The target is a DUF6129 domain-containing protein from Betaproteobacteria: MISNDILGAVAAMVSEQGAGEAVVSTMRVRWPNLRFTYCSDDDMPPRLGPALTGPGFNLYLIANGDHCLALTKDPDVAIGVVVAEVVED

The starting binder is an antibody Fv: VH: QVQLQESGPGLVKPSQTLSLTCTVSAYSITSGYTWNWIRQHPGKGLEWIGYISYRGRIRYNPSLKSRVTISRDTSKNQFSLKLSSVTAADTAVYYCARIAIWSDDDSWGQGTTLTVSS VL: DIQMTQSPSSLSASVGDRVTITCRASQNIDFILAWYQQKPGKVPKPLIYSASRLHSGVPSRFSGSGSGTDFTLTISSLQPEDVATYFCHQLMQIPYTFGAGTKLELK

The predicted pose of the binder on its target:
Amino acid sequence: MISNDILGAVAAMVSEQGAGEAVVSTMRVRWPNLRFTYCSDDDMPPRLGPALTGPGFNLYLIANGDHCLALTKDPDVAIGVVVAEVVED
Amino acid sequence: QVQLQESGPGLVKPSQTLSLTCTVSAYSITSGYTWNWIRQHPGKGLEWIGYISYRGRIRYNPSLKSRVTISRDTSKNQFSLKLSSVTAADTAVYYCARIAIWSDDDSWGQGTTLTVSS
Amino acid sequence: DIQMTQSPSSLSASVGDRVTITCRASQNIDFILAWYQQKPGKVPKPLIYSASRLHSGVPSRFSGSGSGTDFTLTISSLQPEDVATYFCHQLMQIPYTFGAGTKLELK
């Protein structure tokens, strides 16, 4: 379960500190029971829209799939967040 | 189902510009994913050259950035690689690839051999 | 740049053996790692994405595990058609980098 409050807090951290591994490492300390990873938004599946859009980044949700992590749109099954950097052209 | 096919000259002289084209069928290069160039040197590992994303954003390997240009022609569903000032060190098999890190949608072309020879 | 170190560089094994190939990243890549199989004269074939997810059509004897910096590709029971070179590939940070490969041969 990933609440709107958690997504909002994650978004605020990325807005303040910038997208990257450093801010994601801070998230892992703050929410030790959640999964966090960082990548380029260019790598995200086109049919899966972000859970939250911010300046220079998108947030996506991670869930447990069959024995593996998978992207989801459903916050109720979500166990983590992908911080996806939107690189300006 | 998606298919990628490289085309290009096979042999290029030193100091010339290599030009390769990847033709994509059964999927639009503007619909998703990153569209990559990767090369494999003889008897060696793989080297990522760069990509153009479905949005048109271009990223390069910094080691090649000064010599490489990637572009696309969306009306032909093609993307292309130009590598300038080639030397013998650029001799390799060149692949184009659709890369998907979150799904099983990776697809590679068959590869085309470029030889740089006087 | 993130360097990918594969181990071993080559190995020989018999049909039916359990084979383990490792890949270590020079810094954290979470689970954003792929494995490829390349047979002689052929294009690399995708095996594993997201460290542990099998591509469609890959036999179930292949599995991937690991996160962070240490990753493993396992073949539970080696078959003759598994003779190939295996590469790991990180997709977290540009430049995207490959391991140097592990050449697997039959005894």

Numbering is sequential along each chain. Binder residues are marked VH or VL, and unmarked residues belong to the target. The site combines an acidic helical patch (Asp41, Asp42, Asp43), strand residues including Thr37, Leu69, Leu71 and Val82, and loops bearing Met44, Pro46 and Val87. All structures and binding outcomes here are computed predictions, not measurements.

What does VL Arg53→Asn, in CDR-L2, do to the starting design?

The modelled interaction gets stronger, making this variant the incumbent, the best design so far and the basis for the next trial. Both side chains rest against Cys68, so the contacts do not explain the gain.

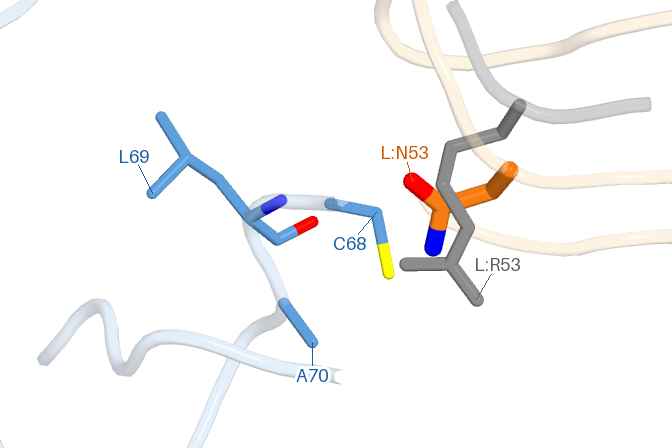
VL Arg53→Asn is shown with the old side chain gray, the new one orange, and target Cys68, Leu69 and Ala70 blue. These views use one predicted model apiece and draw its polar contacts as dashes; the discussion ignores those that don't recur across predictions.

How does VH Arg55→Lys, in CDR-H2, compare?

Predicted binding is about the same, and the incumbent stays. Either side chain forms a salt bridge with Asp41, suggesting that both supply the charge this contact needs.

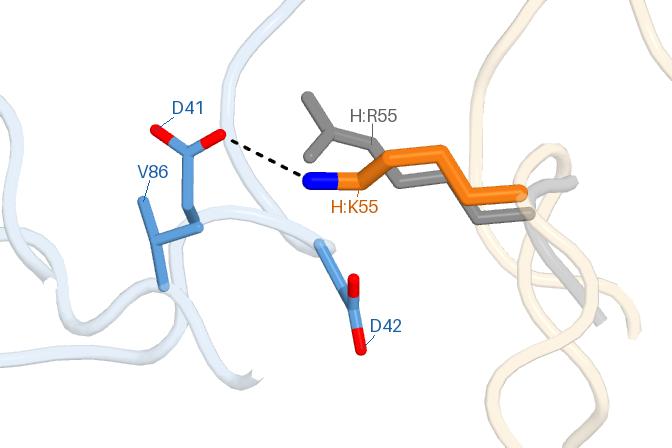
VH Arg55→Lys appears beside target Asp41, Asp42 and Val86.

What follows from VH Gly32→Pro in CDR-H1 together with VH Arg55→Pro?

The variant is expected to be a weaker binder and is dropped. VH Pro32 sits more fully against Pro46 than glycine does, but VH Pro55 trades the Asp41 salt bridge for packing against Asp42, which VH Thr34 no longer contacts. Lost charge or proline's constrained backbone could be responsible.

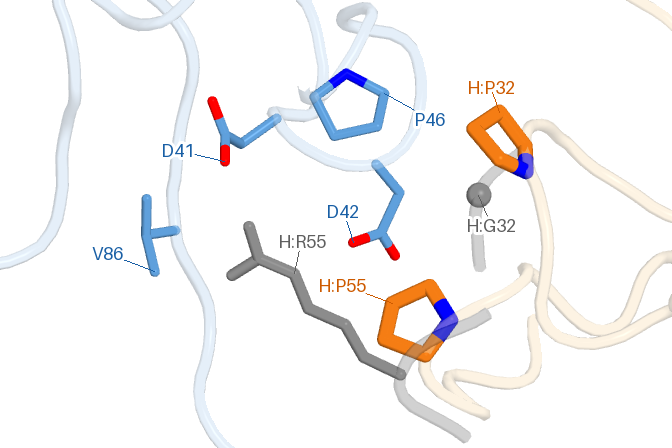
VH Arg55→Pro and VH Gly32→Pro are drawn with target Asp41, Asp42 and Pro46.

What about VH Arg57→Asn in CDR-H2 with VH Asp106→Glu in CDR-H3?

The modelled interaction strengthens, and both substitutions are kept. Where arginine simply lies against Val87, VH Asn57 adds hydrogen bonds to that residue's backbone and to Asp42. VH Arg55 also gains a salt bridge with Asp42, although VL Phe31 leaves Thr37. VH Glu106 makes no lasting contact, so the asparagine is the likelier contributor, but this trial does not isolate it.

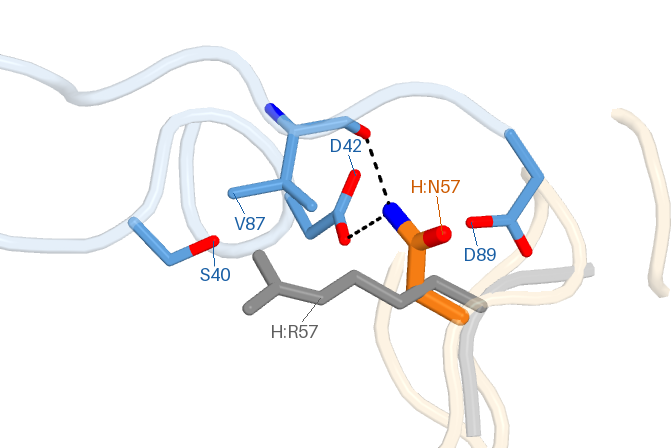
VH Arg57→Asn is shown among target Ser40, Asp42, Val87 and Asp89.

How does the design respond to VL Asp30→Ala in CDR-L1 plus VL Asn53→Trp?

It is expected to be a much weaker binder, so neither is retained. Alanine removes a negative charge near Glu21 but forfeits a salt bridge with Arg28 and a hydrogen bond to Thr37. Tryptophan covers Cys68 and Ala70 while losing the hydrogen bond that VL Asn53 makes to the Leu69 backbone in the incumbent. The added bulk apparently cannot replace these polar contacts.

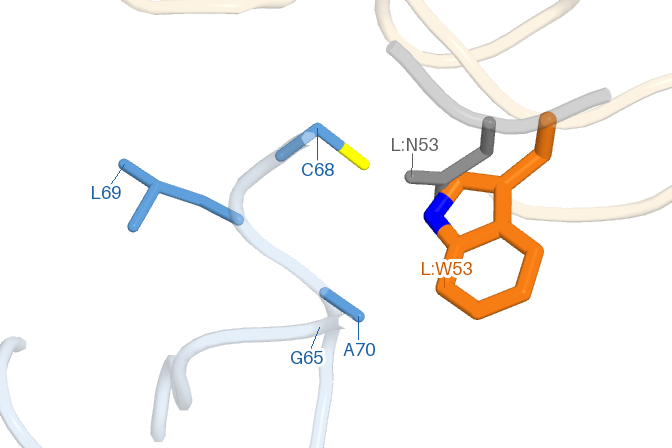
VL Asn53→Trp appears with target Gly65, Cys68, Leu69 and Ala70.

What if VH Asn57→Arg and VL Asn53→Arg restore the original arginines?

The modelled interaction gets weaker, and both asparagines stay. VH Arg57 forms a salt bridge with Asp42, yet the hydrogen bonds to the Val87 and Leu69 backbones disappear. Even on an acidic target, a well-placed amide may be worth more than extra positive charge.

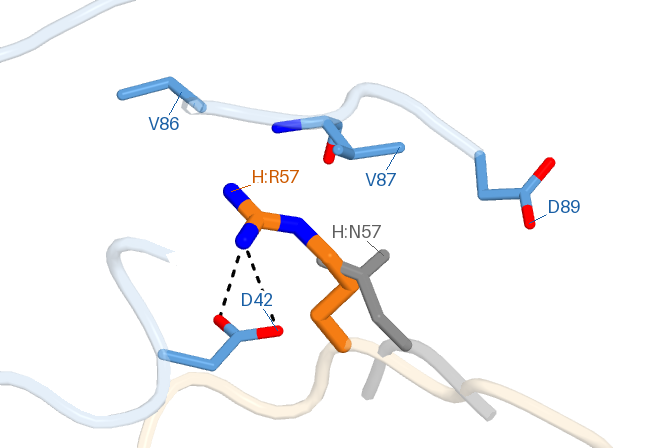
VH Asn57→Arg is drawn with target Asp42, Val87 and Asp89.

Within CDR-H2, what is the effect of VH Ser53→Thr with VH Asn57→Ser?

A far weaker binder is predicted, and the pair is discarded. In the incumbent, both positions hydrogen-bond to Asp42. Threonine's extra methyl might crowd the site and serine might not reach, but the variant cannot be placed reliably on the target, so this is conjecture.

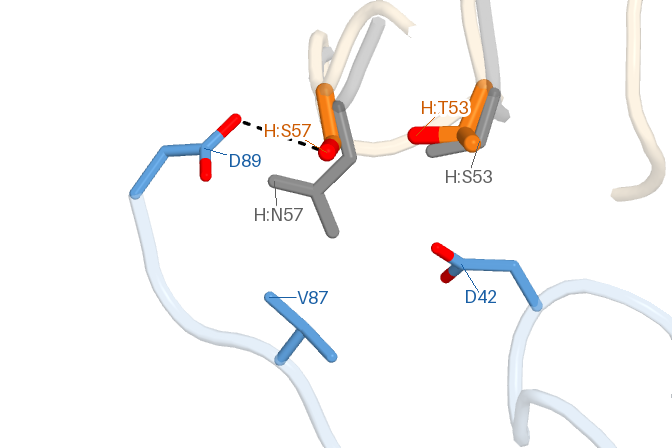
VH Asn57→Ser and VH Ser53→Thr are shown with target Asp42, Val87 and Asp89.

How does VH Arg55→Lys fare now that VH Asn57 is nearby?

The modelled interaction is essentially unchanged, so arginine remains. Lysine preserves the salt bridges with Asp41 and Asp42. Elsewhere, gains such as a hydrogen bond from VH Tyr51 to Asp42 accompany losses such as the contact between VH Trp102 and Pro45.

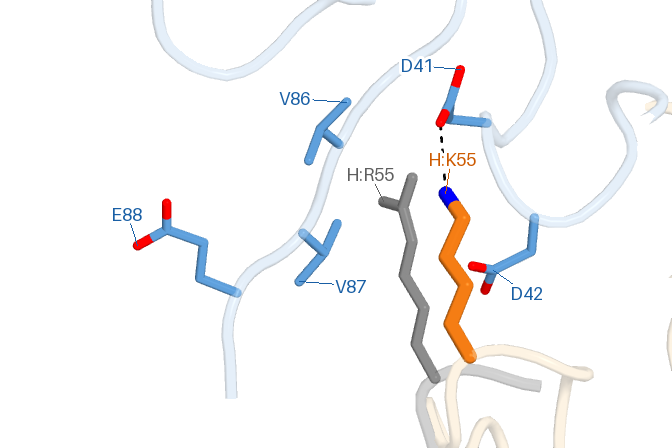
VH Arg55→Lys appears with target Asp41, Asp42 and Val86 through Glu88.

What does VL Asp30→Ala do alone?

It weakens the modelled interaction and is rejected. Alanine still touches Thr37 but cannot hydrogen-bond to it or pair with Arg28, losses that seem to outweigh any relief from repulsion by Glu21. The decline is smaller than with VL Trp53 present, suggesting that tryptophan carries its own cost.

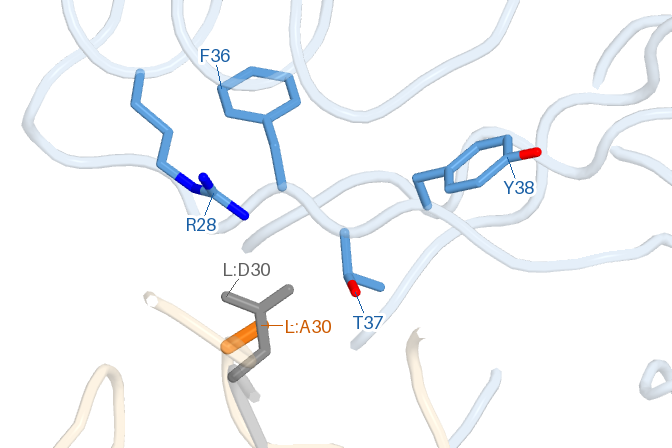
VL Asp30→Ala is drawn with target Arg28, Phe36, Thr37 and Tyr38.

What comes of pairing VH Ile101→Tyr in CDR-H3 with VL Asn53→Met?

The result is expected to bind more weakly, leaving the incumbent in place. Tyrosine keeps isoleucine's contact with Asp43 and adds a hydrogen bond. Methionine lies against Cys68 but lacks an amide to bond with the Leu69 backbone. That loss may dominate, though tyrosine's own effect is unknown.

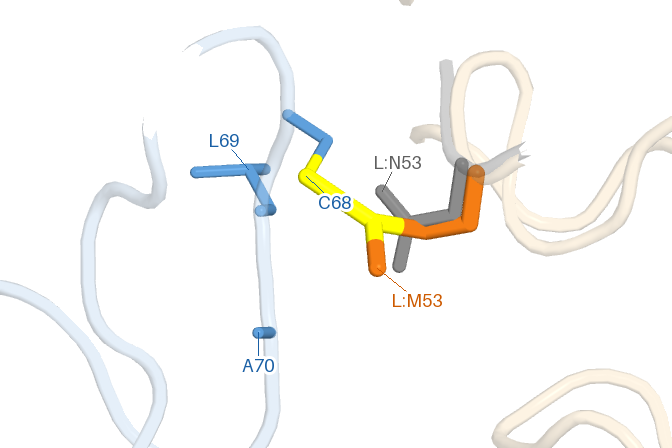
VL Asn53→Met is shown beside target Cys68, Leu69 and Ala70.

How do VH Tyr33→Phe in CDR-H1, VH Ser53→Arg and VH Arg55→Lys perform together?

The modelled interaction gets far weaker, and the set is dropped. No trustworthy binding geometry emerges. Phenylalanine lacks the hydroxyl that may underlie the hydrogen bond from VH Tyr33 to Arg47, and arginine may be too large for serine's place against Asp42. Since the lysine is tolerated alone, suspicion falls on its companions.

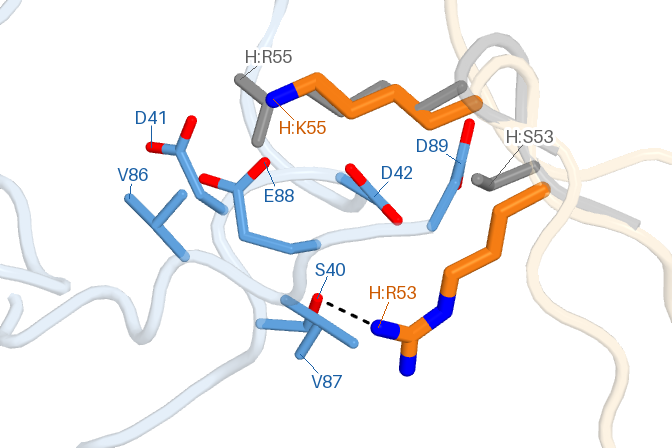
VH Ser53→Arg and VH Arg55→Lys appear with target Ser40 through Asp42 and Val86 through Asp89.

What happens with VH Ser31→Ile in CDR-H1 and VL Asn53→Leu?

A weaker binder is expected, and neither carries forward. VH position 31 only grazes Pro46 either way. Leucine, close to asparagine in size, contacts Cys68 but loses the Leu69 hydrogen bond, hinting that polarity matters here.

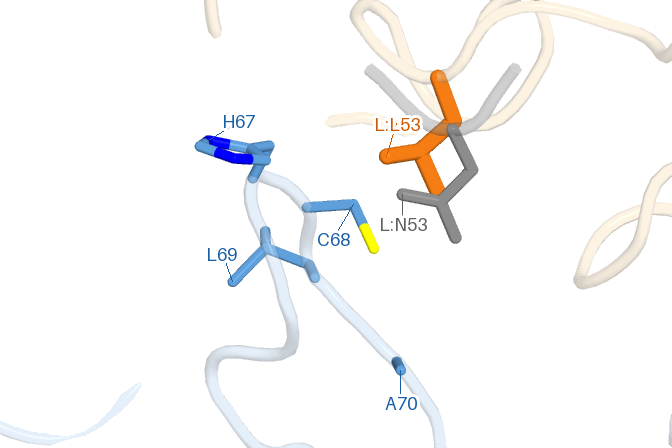
VL Asn53→Leu is drawn with target His67 through Ala70.

Within CDR-L2, what do VL Ser50→Asn and VL Asn53→Asp do?

The modelled interaction weakens, so the incumbent holds. VL position 50 remains at the fringe of Leu69, while VL Asp53 meets Cys68 without the backbone bond. Aspartate resembles asparagine in shape, so its charge or its lack of a hydrogen-bond donor may be the problem.

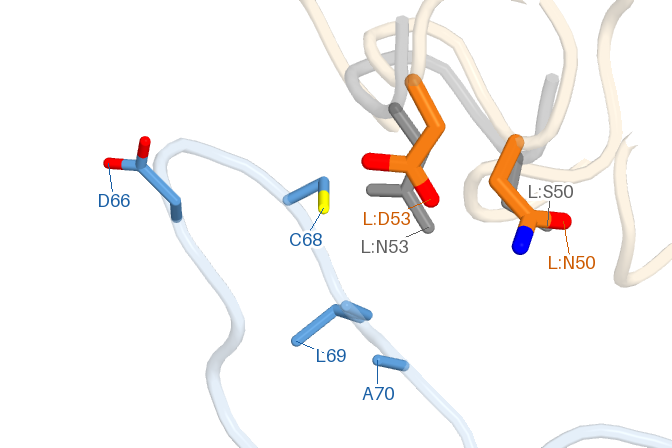
VL Asn53→Asp and VL Ser50→Asn are shown with target Asp66, Cys68, Leu69 and Ala70.

Where does VL Met92→Ser, in CDR-L3, leave the design?

Predicted binding stays roughly level, and methionine is retained. Serine replaces glancing contacts with a hydrogen bond to the Tyr38 backbone, and VH Tyr51 gains bonds to Ser40 and Asp42. VL Asp30 loses its salt bridge with Arg28, perhaps offsetting those gains.

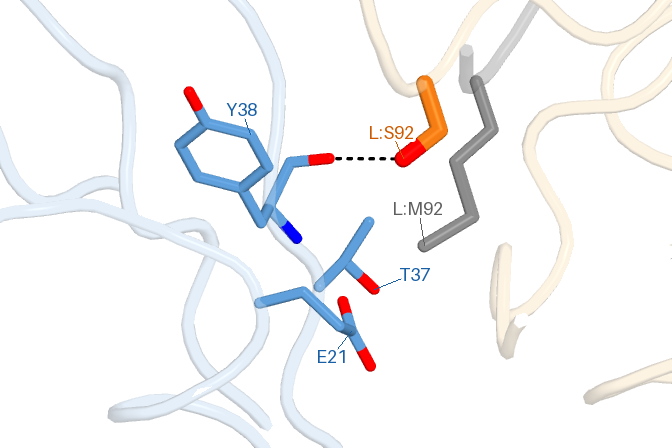
VL Met92→Ser appears beside target Glu21, Thr37 and Tyr38.

What results from VL Phe31→Ile in CDR-L1 with VL Tyr96→Arg in CDR-L3?

This variant is expected to be a stronger binder and becomes the incumbent. Tyrosine only brushes Asp43, whereas arginine forms a salt bridge with it. Isoleucine keeps the Leu69 contact but gives up Ile62, while VH Trp102 settles against Cys39 and VL Met92 against Tyr38. The new charge pair is a plausible cause, although neither substitution is tested alone.

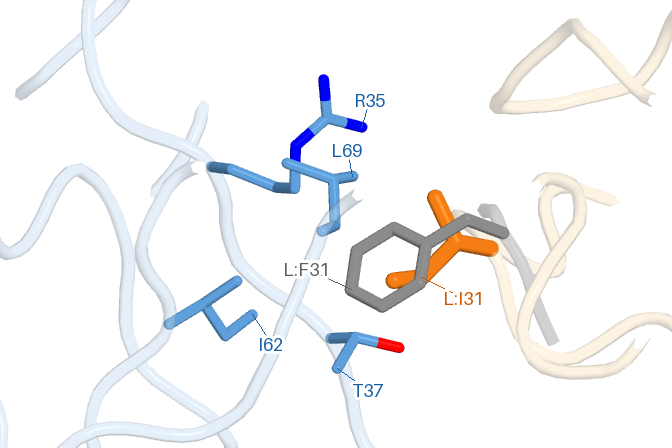
VL Phe31→Ile is drawn with target Arg35, Thr37, Ile62 and Leu69.

What if VH Arg55→Lys joins VH Ser103→Asp in CDR-H3 and VL Gln93→Ser in CDR-L3?

The modelled interaction gets stronger, and all three are kept. Lysine maintains the Asp41 and Asp42 salt bridges, VH position 103 has no stable contact before or after, and VL position 93 loses a marginal one with Glu21. Asp42 gains a hydrogen bond from VH Tyr51 but loses one from VH Ser53. These contacts offer no clear explanation.

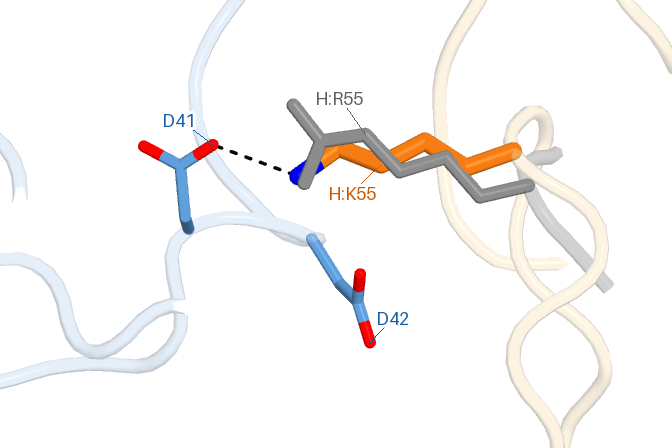
VH Arg55→Lys is shown with target Asp41 and Asp42.

That design is the best overall, expected to be a far stronger binder than the start. It carries VH Lys55, VH Asn57, VH Asp103 and VH Glu106, along with VL Ile31, VL Asn53, VL Ser93 and VL Arg96: VH: QVQLQESGPGLVKPSQTLSLTCTVSAYSITSGYTWNWIRQHPGKGLEWIGYISYKGNIRYNPSLKSRVTISRDTSKNQFSLKLSSVTAADTAVYYCARIAIWDDDESWGQGTTLTVSS VL: DIQMTQSPSSLSASVGDRVTITCRASQNIDIILAWYQQKPGKVPKPLIYSASNLHSGVPSRFSGSGSGTDFTLTISSLQPEDVATYFCHQLMSIPRTFGAGTKLELK

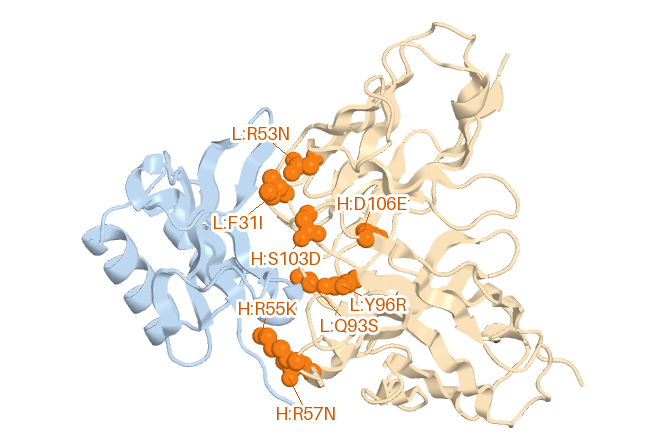
The whole final complex shows the target pale blue, the binder pale orange, and side chains that differ from the start as orange spheres.

For this target, the predictions favor positive charges placed directly at the acidic helix: lysine or arginine at VH 55 for Asp41 and Asp42, and probably arginine at VL 96 for Asp43. Around Asp42 they favor VH Tyr51, a small VH Ser53, and VH Asn57, which also bonds to the backbone of Val87 and Asp89. VH Trp102 supplies hydrophobic bulk against Met44, Leu71 and Val82, while VL Ile31 covers Leu69. VL Asp30 bonds to Thr37 and pairs with a target arginine, Arg35 in the final model. Asparagine is preferred at VL 53, although its Leu69 bond appears only in some models, not including the final one.

The predictions argue against alanine at VL 30. With less certainty, because these substitutions come in combinations, they also disfavor hydrophobic or acidic residues at VL 53, larger residues at VH 53, replacing VH Asn57, and prolines at VH 32 and VH 55.